The target is a protein of the YhcH/YjgK/YiaL family, and its designed partner is a minibinder of 65 residues.

Target sequence: MIIDKLENLKMYTVLNPRIALVCKFVETHSLIDLPVGRHLIDGENVYVNIDLVKGKQREDAVLEYHHKMMDIAIPLTSEEEYGYTPVAELPSVDFDVQKDFAKVEGVSCQTFLTCKLGNMVICLPQDGHAPGICESAELKKAIFKVAMY

Starting binder: MTAYEKANRVGEKMVAEGKIDDYIASALVLDEDDPDDMPVFIVLIKNGKKKEIQYTREELEEMLQ

Modelled complex:
Amino acid sequence: MIIDKLENLKMYTVLNPRIALVCKFVETHSLIDLPVGRHLIDGENVYVNIDLVKGKQREDAVLEYHHKMMDIAIPLTSEEEYGYTPVAELPSVDFDVQKDFAKVEGVSCQTFLTCKLGNMVICLPQDGHAPGICESAELKKAIFKVAMY
Amino acid sequence: MTAYEKANRVGEKMVAEGKIDDYIASALVLDEDDPDDMPVFIVLIKNGKKKEIQYTREELEEMLQ
Repeated sequence: MIIDKLENLKMYTVLNPRIALVCKFVETHSLIDLPVGRHLIDGENVYVNIDLVKGKQREDAVLEYHHKMMDIAIPLTSEEEYGYTPVAELPSVDFDVQKDFAKVEGVSCQTFLTCKLGNMVICLPQDGHAPGICESAELKKAIFKVAMY
Repeated sequence: MTAYEKANRVGEKMVAEGKIDDYIASALVLDEDDPDDMPVFIVLIKNGKKKEIQYTREELEEMLQ
């Protein structure tokens, strides 16, 4: 799992060349001004979910992971904390192929990392991550979904 | 061809014609059961300047003829 300044996102195109399109979208749009919903950028291969979520406490955070897509998440209104545990250390659970995720309940996060405003989080398929931890009752965030293959 | 796909072809055509340097198209999903009901936006890029334009499906069809 990677946390860095959003301005450094272009440094990570070596992980996935489709990240270049995310950089271009970020440079050409005001993410905070986008309407809530799913925005297609390259069909099913690159899209962004603009979400408005209720902040949760650490104890309520749930680990999830994906197989097809990587995440690039950008908090827009307040800082967000991410719980982290490597998928290799998680118990086996049923994977939802249609929604491209698994949710692992009742498992503690190995660590917690803070993503400040102006930063981004990269979650790869091996990264079990628990998003949405913040003190604010309302958090606007952008979650880019980028196809790994 | 969806309105989103047409927008990408229009952008490619404008680049090939030298009218713009680059573009980026996006579509807002309003109804997952109706993929044709998506507003489409294009940011046109020329000399480092950006202009966002929303096109109708009919406008895109005319530009591709």

The site on the target comprises a helical portion (Leu21, Lys24, Phe25, Glu27 and Thr28), a strand running from Gly37 to Ile41, and the loop residues His29, Leu34, Pro35, Val36 and Gly43. The binder's first strand pairs with the target strand through backbone hydrogen bonds, from Ala27 to target Leu40 and from Val29 to target Arg38. All structures and binding effects described here come from computation rather than measurement. Each mutant is made from, and compared with, the working design, meaning the best one up to that point.

## Mutant 1: I24E + K50N

With I24E + K50N, predicted affinity for the target worsens sharply. Ile24, on the binder's first strand, normally nestles among target Leu21, Lys24, Phe25 and Thr28, while Lys50, on the third, lies against target Thr28 and hydrogen-bonds to the backbone of Glu27. The mutant cannot be placed reliably on the target. Burying a carboxylate in a largely nonpolar patch is a likely cause, although the two replacements are not tested separately.

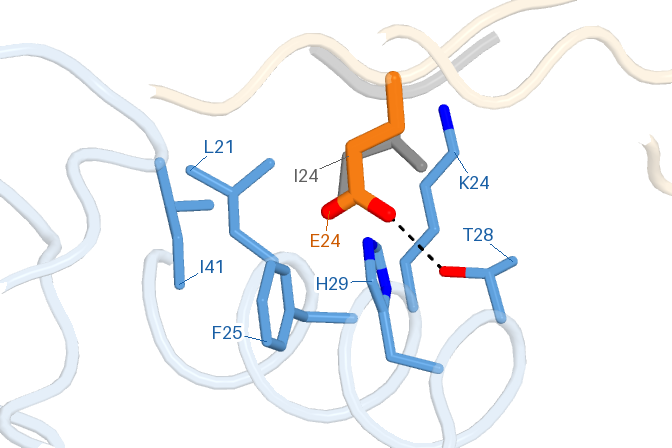
The I24E replacement with target Leu21, Lys24, Phe25 and Thr28; close-ups show the old side chain in gray, the new one in orange and target residues in blue. These views use one predicted model apiece and draw its polar contacts as dashes; some don't hold up in repeat predictions, and the text doesn't count them.

## Mutant 2: K50T

For K50T, predicted binding is steady. The shorter threonine gives up the hydrogen bond to target Glu27 and only grazes Thr28, against which binder Ile45 now rests in place of Ile24. The lysine's contacts thus appear dispensable, which points to I24E as the more damaging part of the previous mutant.

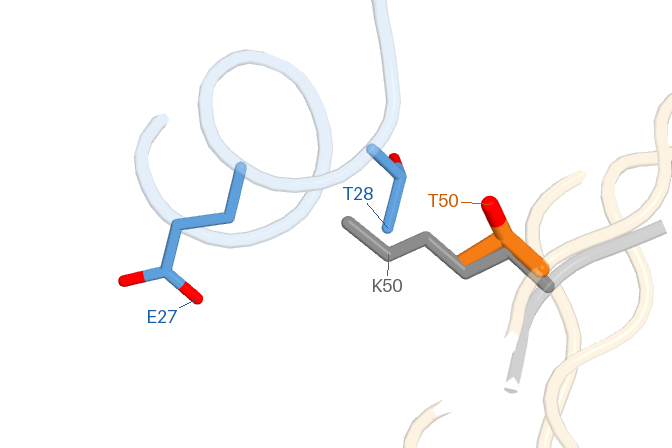
The K50T replacement beside target Glu27 and Thr28.

## Mutant 3: Y4L + M14L

The Y4L + M14L variant is predicted to bind more strongly than the working design. Tyr4, in the binder's first helix, contacts target Ile41 and hydrogen-bonds to the backbone of Ile41, Asp42 and Gly43. Leucine exchanges those bonds for nonpolar contact with both Leu40 and Ile41, which may suit these aliphatic residues better. Position 14, in the same helix, makes no lasting target contact before or after, but an indirect contribution cannot be excluded. Both replacements are carried forward.

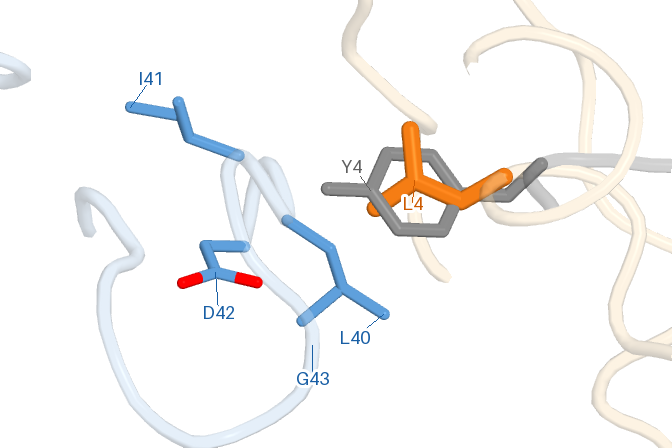
The Y4L replacement with target Leu40, Ile41, Asp42 and Gly43.

## Mutant 4: L4V + Y23Q

On introducing L4V + Y23Q, modelled affinity falls. Valine scarcely reaches target Leu40 and Ile41, whereas Gln23, on the first strand, preserves the backbone hydrogen bond to target Lys24. The contacts suggest that valine is too short, and its β-branching is also less favorable in a helix, but Y23Q may share in the loss.

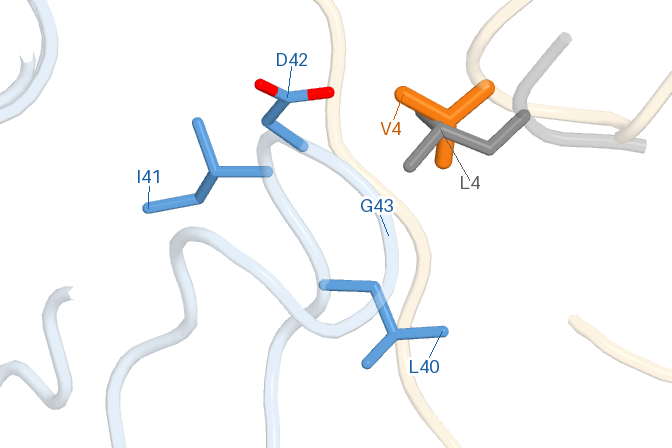
The L4V replacement near target Leu40 and Ile41.

## Mutant 5: E32K

For E32K, computed binding is essentially unchanged. This binder loop residue loses its salt bridge with target Arg38 and finds no stable partner as lysine, while binder Leu28 picks up contact with target Pro35. The salt bridge may be worth little, as is common when water competes for both charges.

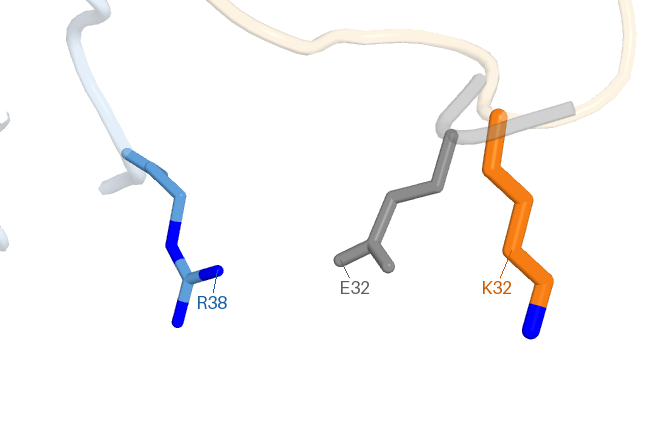
The E32K replacement and target Arg38.

## Mutant 6: E52Y

The E52Y variant is comparable to the working design in predicted binding. Glu52, on the binder's third strand, only brushes target His29; tyrosine instead lies against target Thr28 and hydrogen-bonds to its backbone. These added contacts bring no evident benefit, and the replacement is not kept.

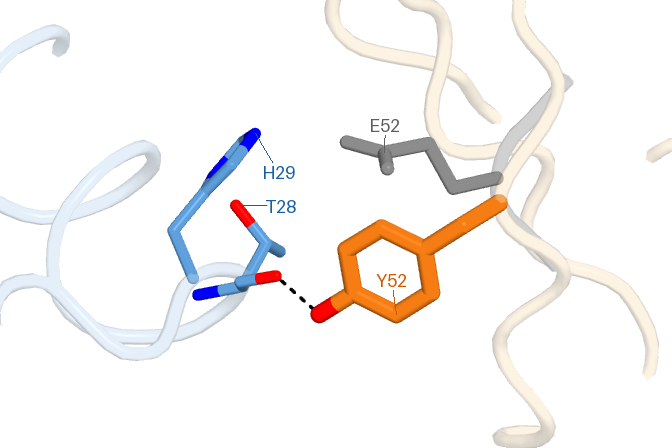
The E52Y replacement beside target Thr28 and His29.

## Mutant 7: D22P

With D22P, predicted affinity drops steeply. Asp22, on the binder's first strand, forms a salt bridge with target Lys24, and the mutant has no dependable binding geometry. Proline removes the charge, but it also restricts the backbone next to the hydrogen bond made by binder Tyr23. Either effect could account for the loss.

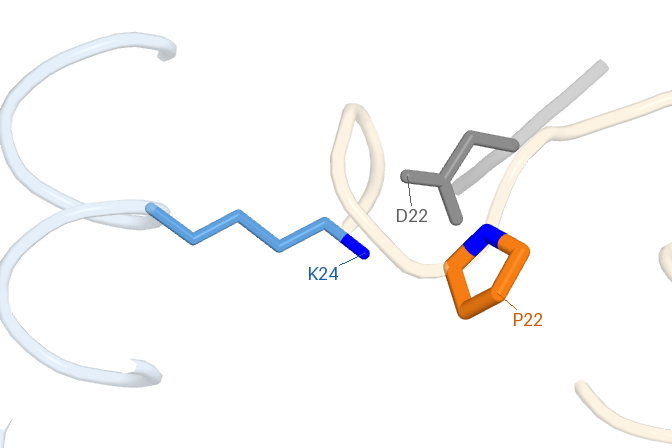
The D22P variant laid onto the earlier design's pose, with target Lys24.

## Mutant 8: V43F

For V43F, modelled binding is lower. Like valine, phenylalanine at this second-strand position contacts target Thr28 and His29, and binder Asp22 even gains packing against target Lys24. The contacts do not explain the decline, though the ring may be too bulky to sit comfortably here.

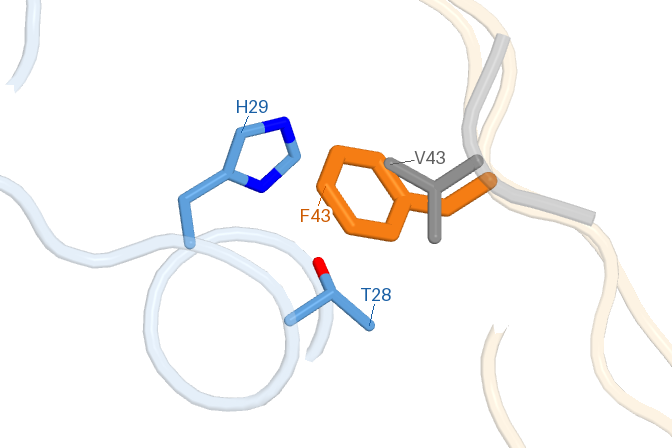
The V43F replacement with target Thr28 and His29.

## Mutant 9: A25Y

The A25Y variant is predicted to be a far weaker binder than the working design. Ala25, on the binder's first strand, makes only glancing contact with target Leu40 and Ile41, yet tyrosine leaves no credible bound arrangement. Light contact need not mean spare room, and the large ring probably obstructs the close approach of the two strands.

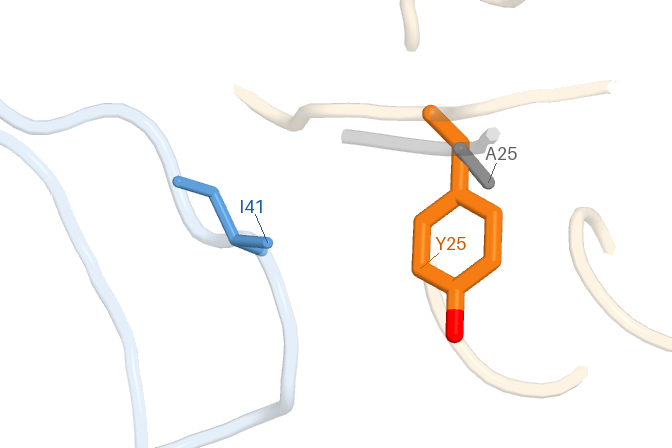
The A25Y replacement next to target Ile41.

## Mutant 10: A27G + K50R

With A27G + K50R, computed affinity is maintained. Gly27 keeps the backbone pairing with target Leu40, which requires no side chain. Arg50 retains the lysine's contacts with target Glu27 and Thr28 and adds a hydrogen bond to the Thr28 backbone. As with K50T, position 50 seems tolerant, and neither replacement is adopted.

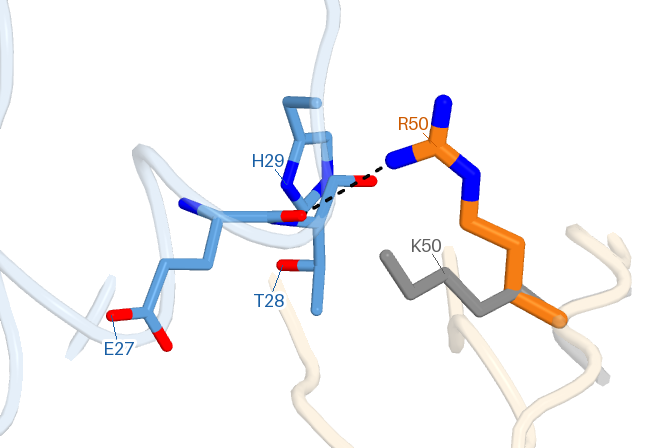
The K50R replacement with target Glu27, Thr28 and His29.

## Mutant 11: Y23F + E32M

For Y23F + E32M, predicted binding holds level. Phe23 makes the same backbone hydrogen bond to target Lys24, so the tyrosine hydroxyl appears unnecessary. Methionine forfeits the salt bridge to target Arg38, a second indication that this ion pair contributes little.

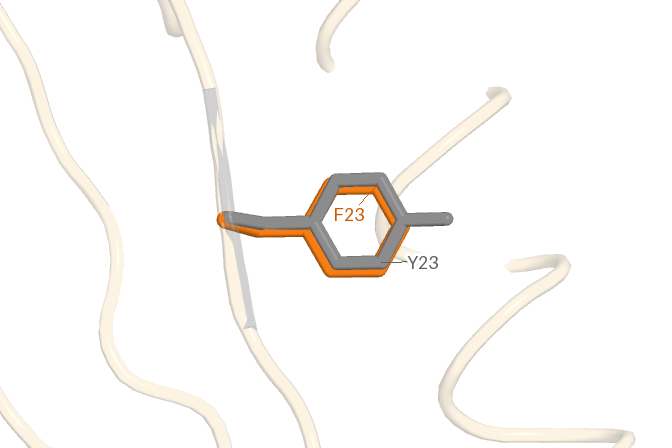
The Y23F replacement, with no target residue close enough to be drawn.

## Mutant 12: D22S + I24S

The D22S + I24S variant is expected to bind much more weakly than the working design. Ser22 loses the salt bridge with target Lys24. Ser24 contacts only target Thr28, leaving Leu21, Lys24 and Phe25 without the isoleucine's nonpolar cover. The two effects cannot be separated, but together with mutants 1 and 7 they suggest that this segment anchors the binder to the target helix.

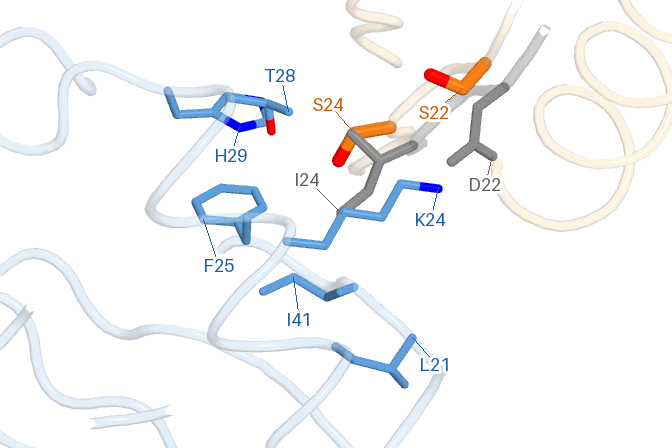
The D22S + I24S replacements with target Leu21, Lys24, Phe25 and Thr28.

## Mutant 13: A25L + L28Q

With A25L + L28Q, modelled affinity worsens greatly, and the complex has no well-defined structure. Leucine adds bulk where Ala25 approaches target Leu40 and Ile41, while glutamine puts a polar group where binder Leu28 rests on target Gly37 and His39. Crowding at position 25 would agree with A25Y, although L28Q may also matter.

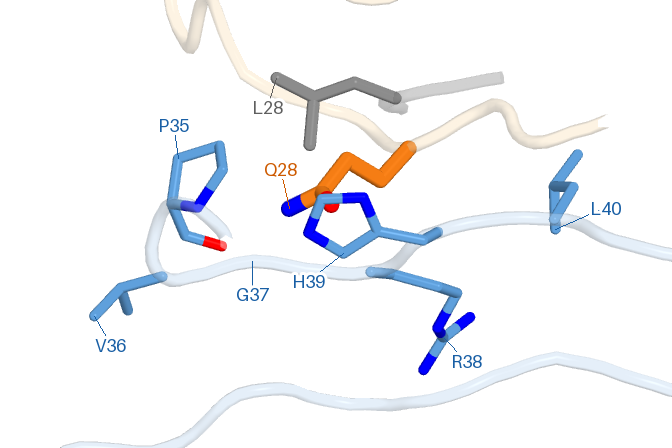
The L28Q replacement, with the variant laid onto the earlier design's pose, beside target Pro35 to Leu40.

## Mutant 14: E52K

For E52K, predicted binding is higher. Lysine settles against target His29, which glutamate hardly reaches. Since tyrosine also removes the negative charge without benefit, the gain plausibly comes from lysine's flexible chain fitting along the histidine, or from its positive charge. E52K joins the working design.

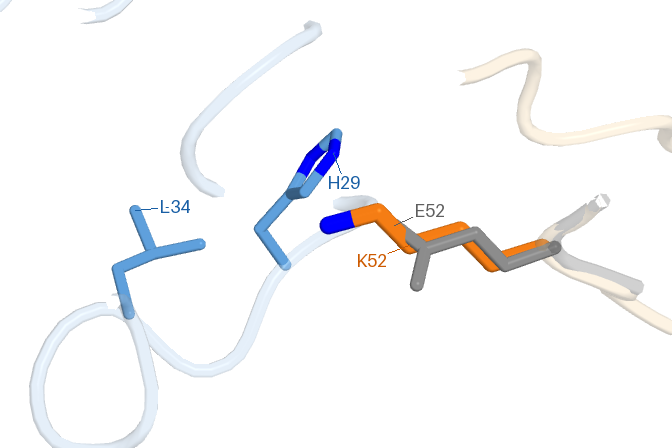
The E52K replacement with target His29 and Leu34.

## Mutant 15: S26Y

The S26Y variant is computed to be a weaker binder than the working design. Ser26, on the binder's first strand, lightly touches target Phe25, His29 and Leu40. Tyrosine packs against Phe25, His29, His39 and Ile41, but binder Val43 and Lys52 both lose their hold on His29. The ring apparently displaces interactions worth more than those it supplies.

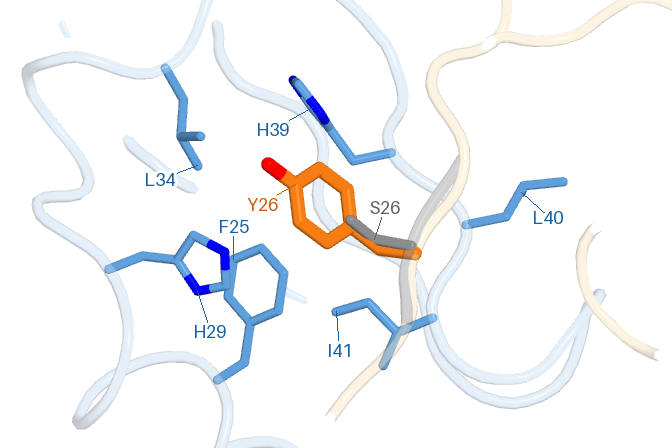
The S26Y replacement among target Phe25, His29, His39 and Ile41.

## Mutant 16: Y23Q + A25Y

On introducing Y23Q + A25Y, predicted affinity falls sharply. No reliable complex emerges in which to follow the backbone bond to target Lys24 or the light contacts with Leu40 and Ile41. A25Y behaves this way alone, so it is probably sufficient to explain the result.

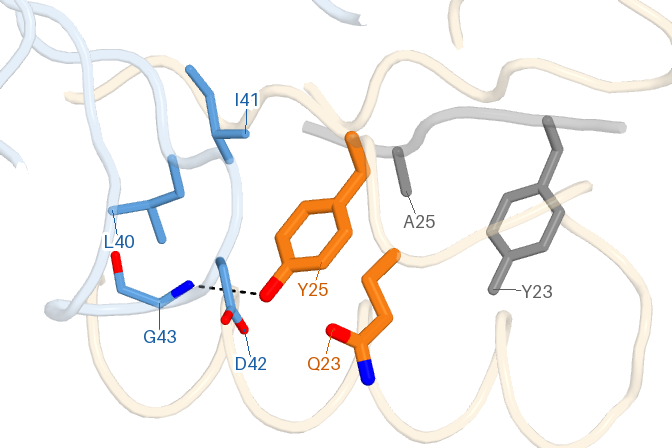
The Y23Q + A25Y replacements, with target Leu40 to Gly43.

## Mutant 17: P39N

For P39N, modelled binding is higher. Neither proline nor asparagine at this second-strand position contacts the target persistently. Elsewhere, binder Leu28 gains contact with target Pro35, and binder Met38 loses contact with target Leu40. These shifts do not clearly explain the gain, though removing proline may let the strand adopt a more favorable shape. The replacement is retained.

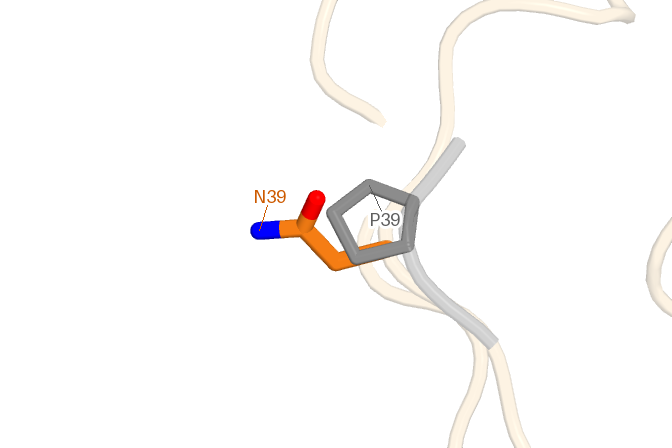
The P39N replacement, with no target residue near enough to be shown.

## Requirements of the site

The best design overall carries Y4L + M14L + P39N + E52K. It is predicted to bind far better than the starting binder, and its interface is modelled with confidence.

Final binder: MTALEKANRVGEKLVAEGKIDDYIASALVLDEDDPDDMNVFIVLIKNGKKKKIQYTREELEEMLQ

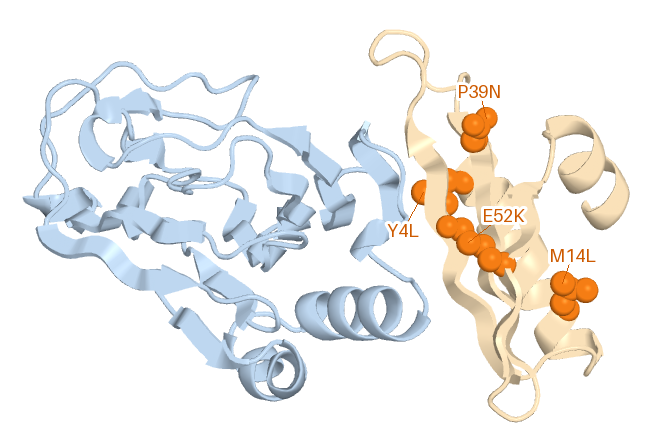
The final complex, with the target in pale blue, the binder in pale orange and side chains that differ from the start as orange spheres.

The predictions favor a binder strand that pairs with target Arg38 and Leu40 through the backbone of positions 29 and 27, with Leu28 covering target Pro35, Gly37 and His39. Against the target helix, they favor an acidic residue at binder position 22 for Lys24 and a hydrophobic one at position 24 for the patch around Leu21 and Phe25. Leucine appears best among the residues tried at position 4, facing target Leu40, while a compact valine at 43 and a lysine at 52 suit target His29. Away from direct contact, asparagine is preferred to proline at position 39.

Binder positions 32 and 50 tolerate varied side chains, and position 23 accepts phenylalanine. The changes to avoid, according to the predictions, are proline at 22, polar or charged residues at 24, and bulky side chains at 26, 43 and especially 25.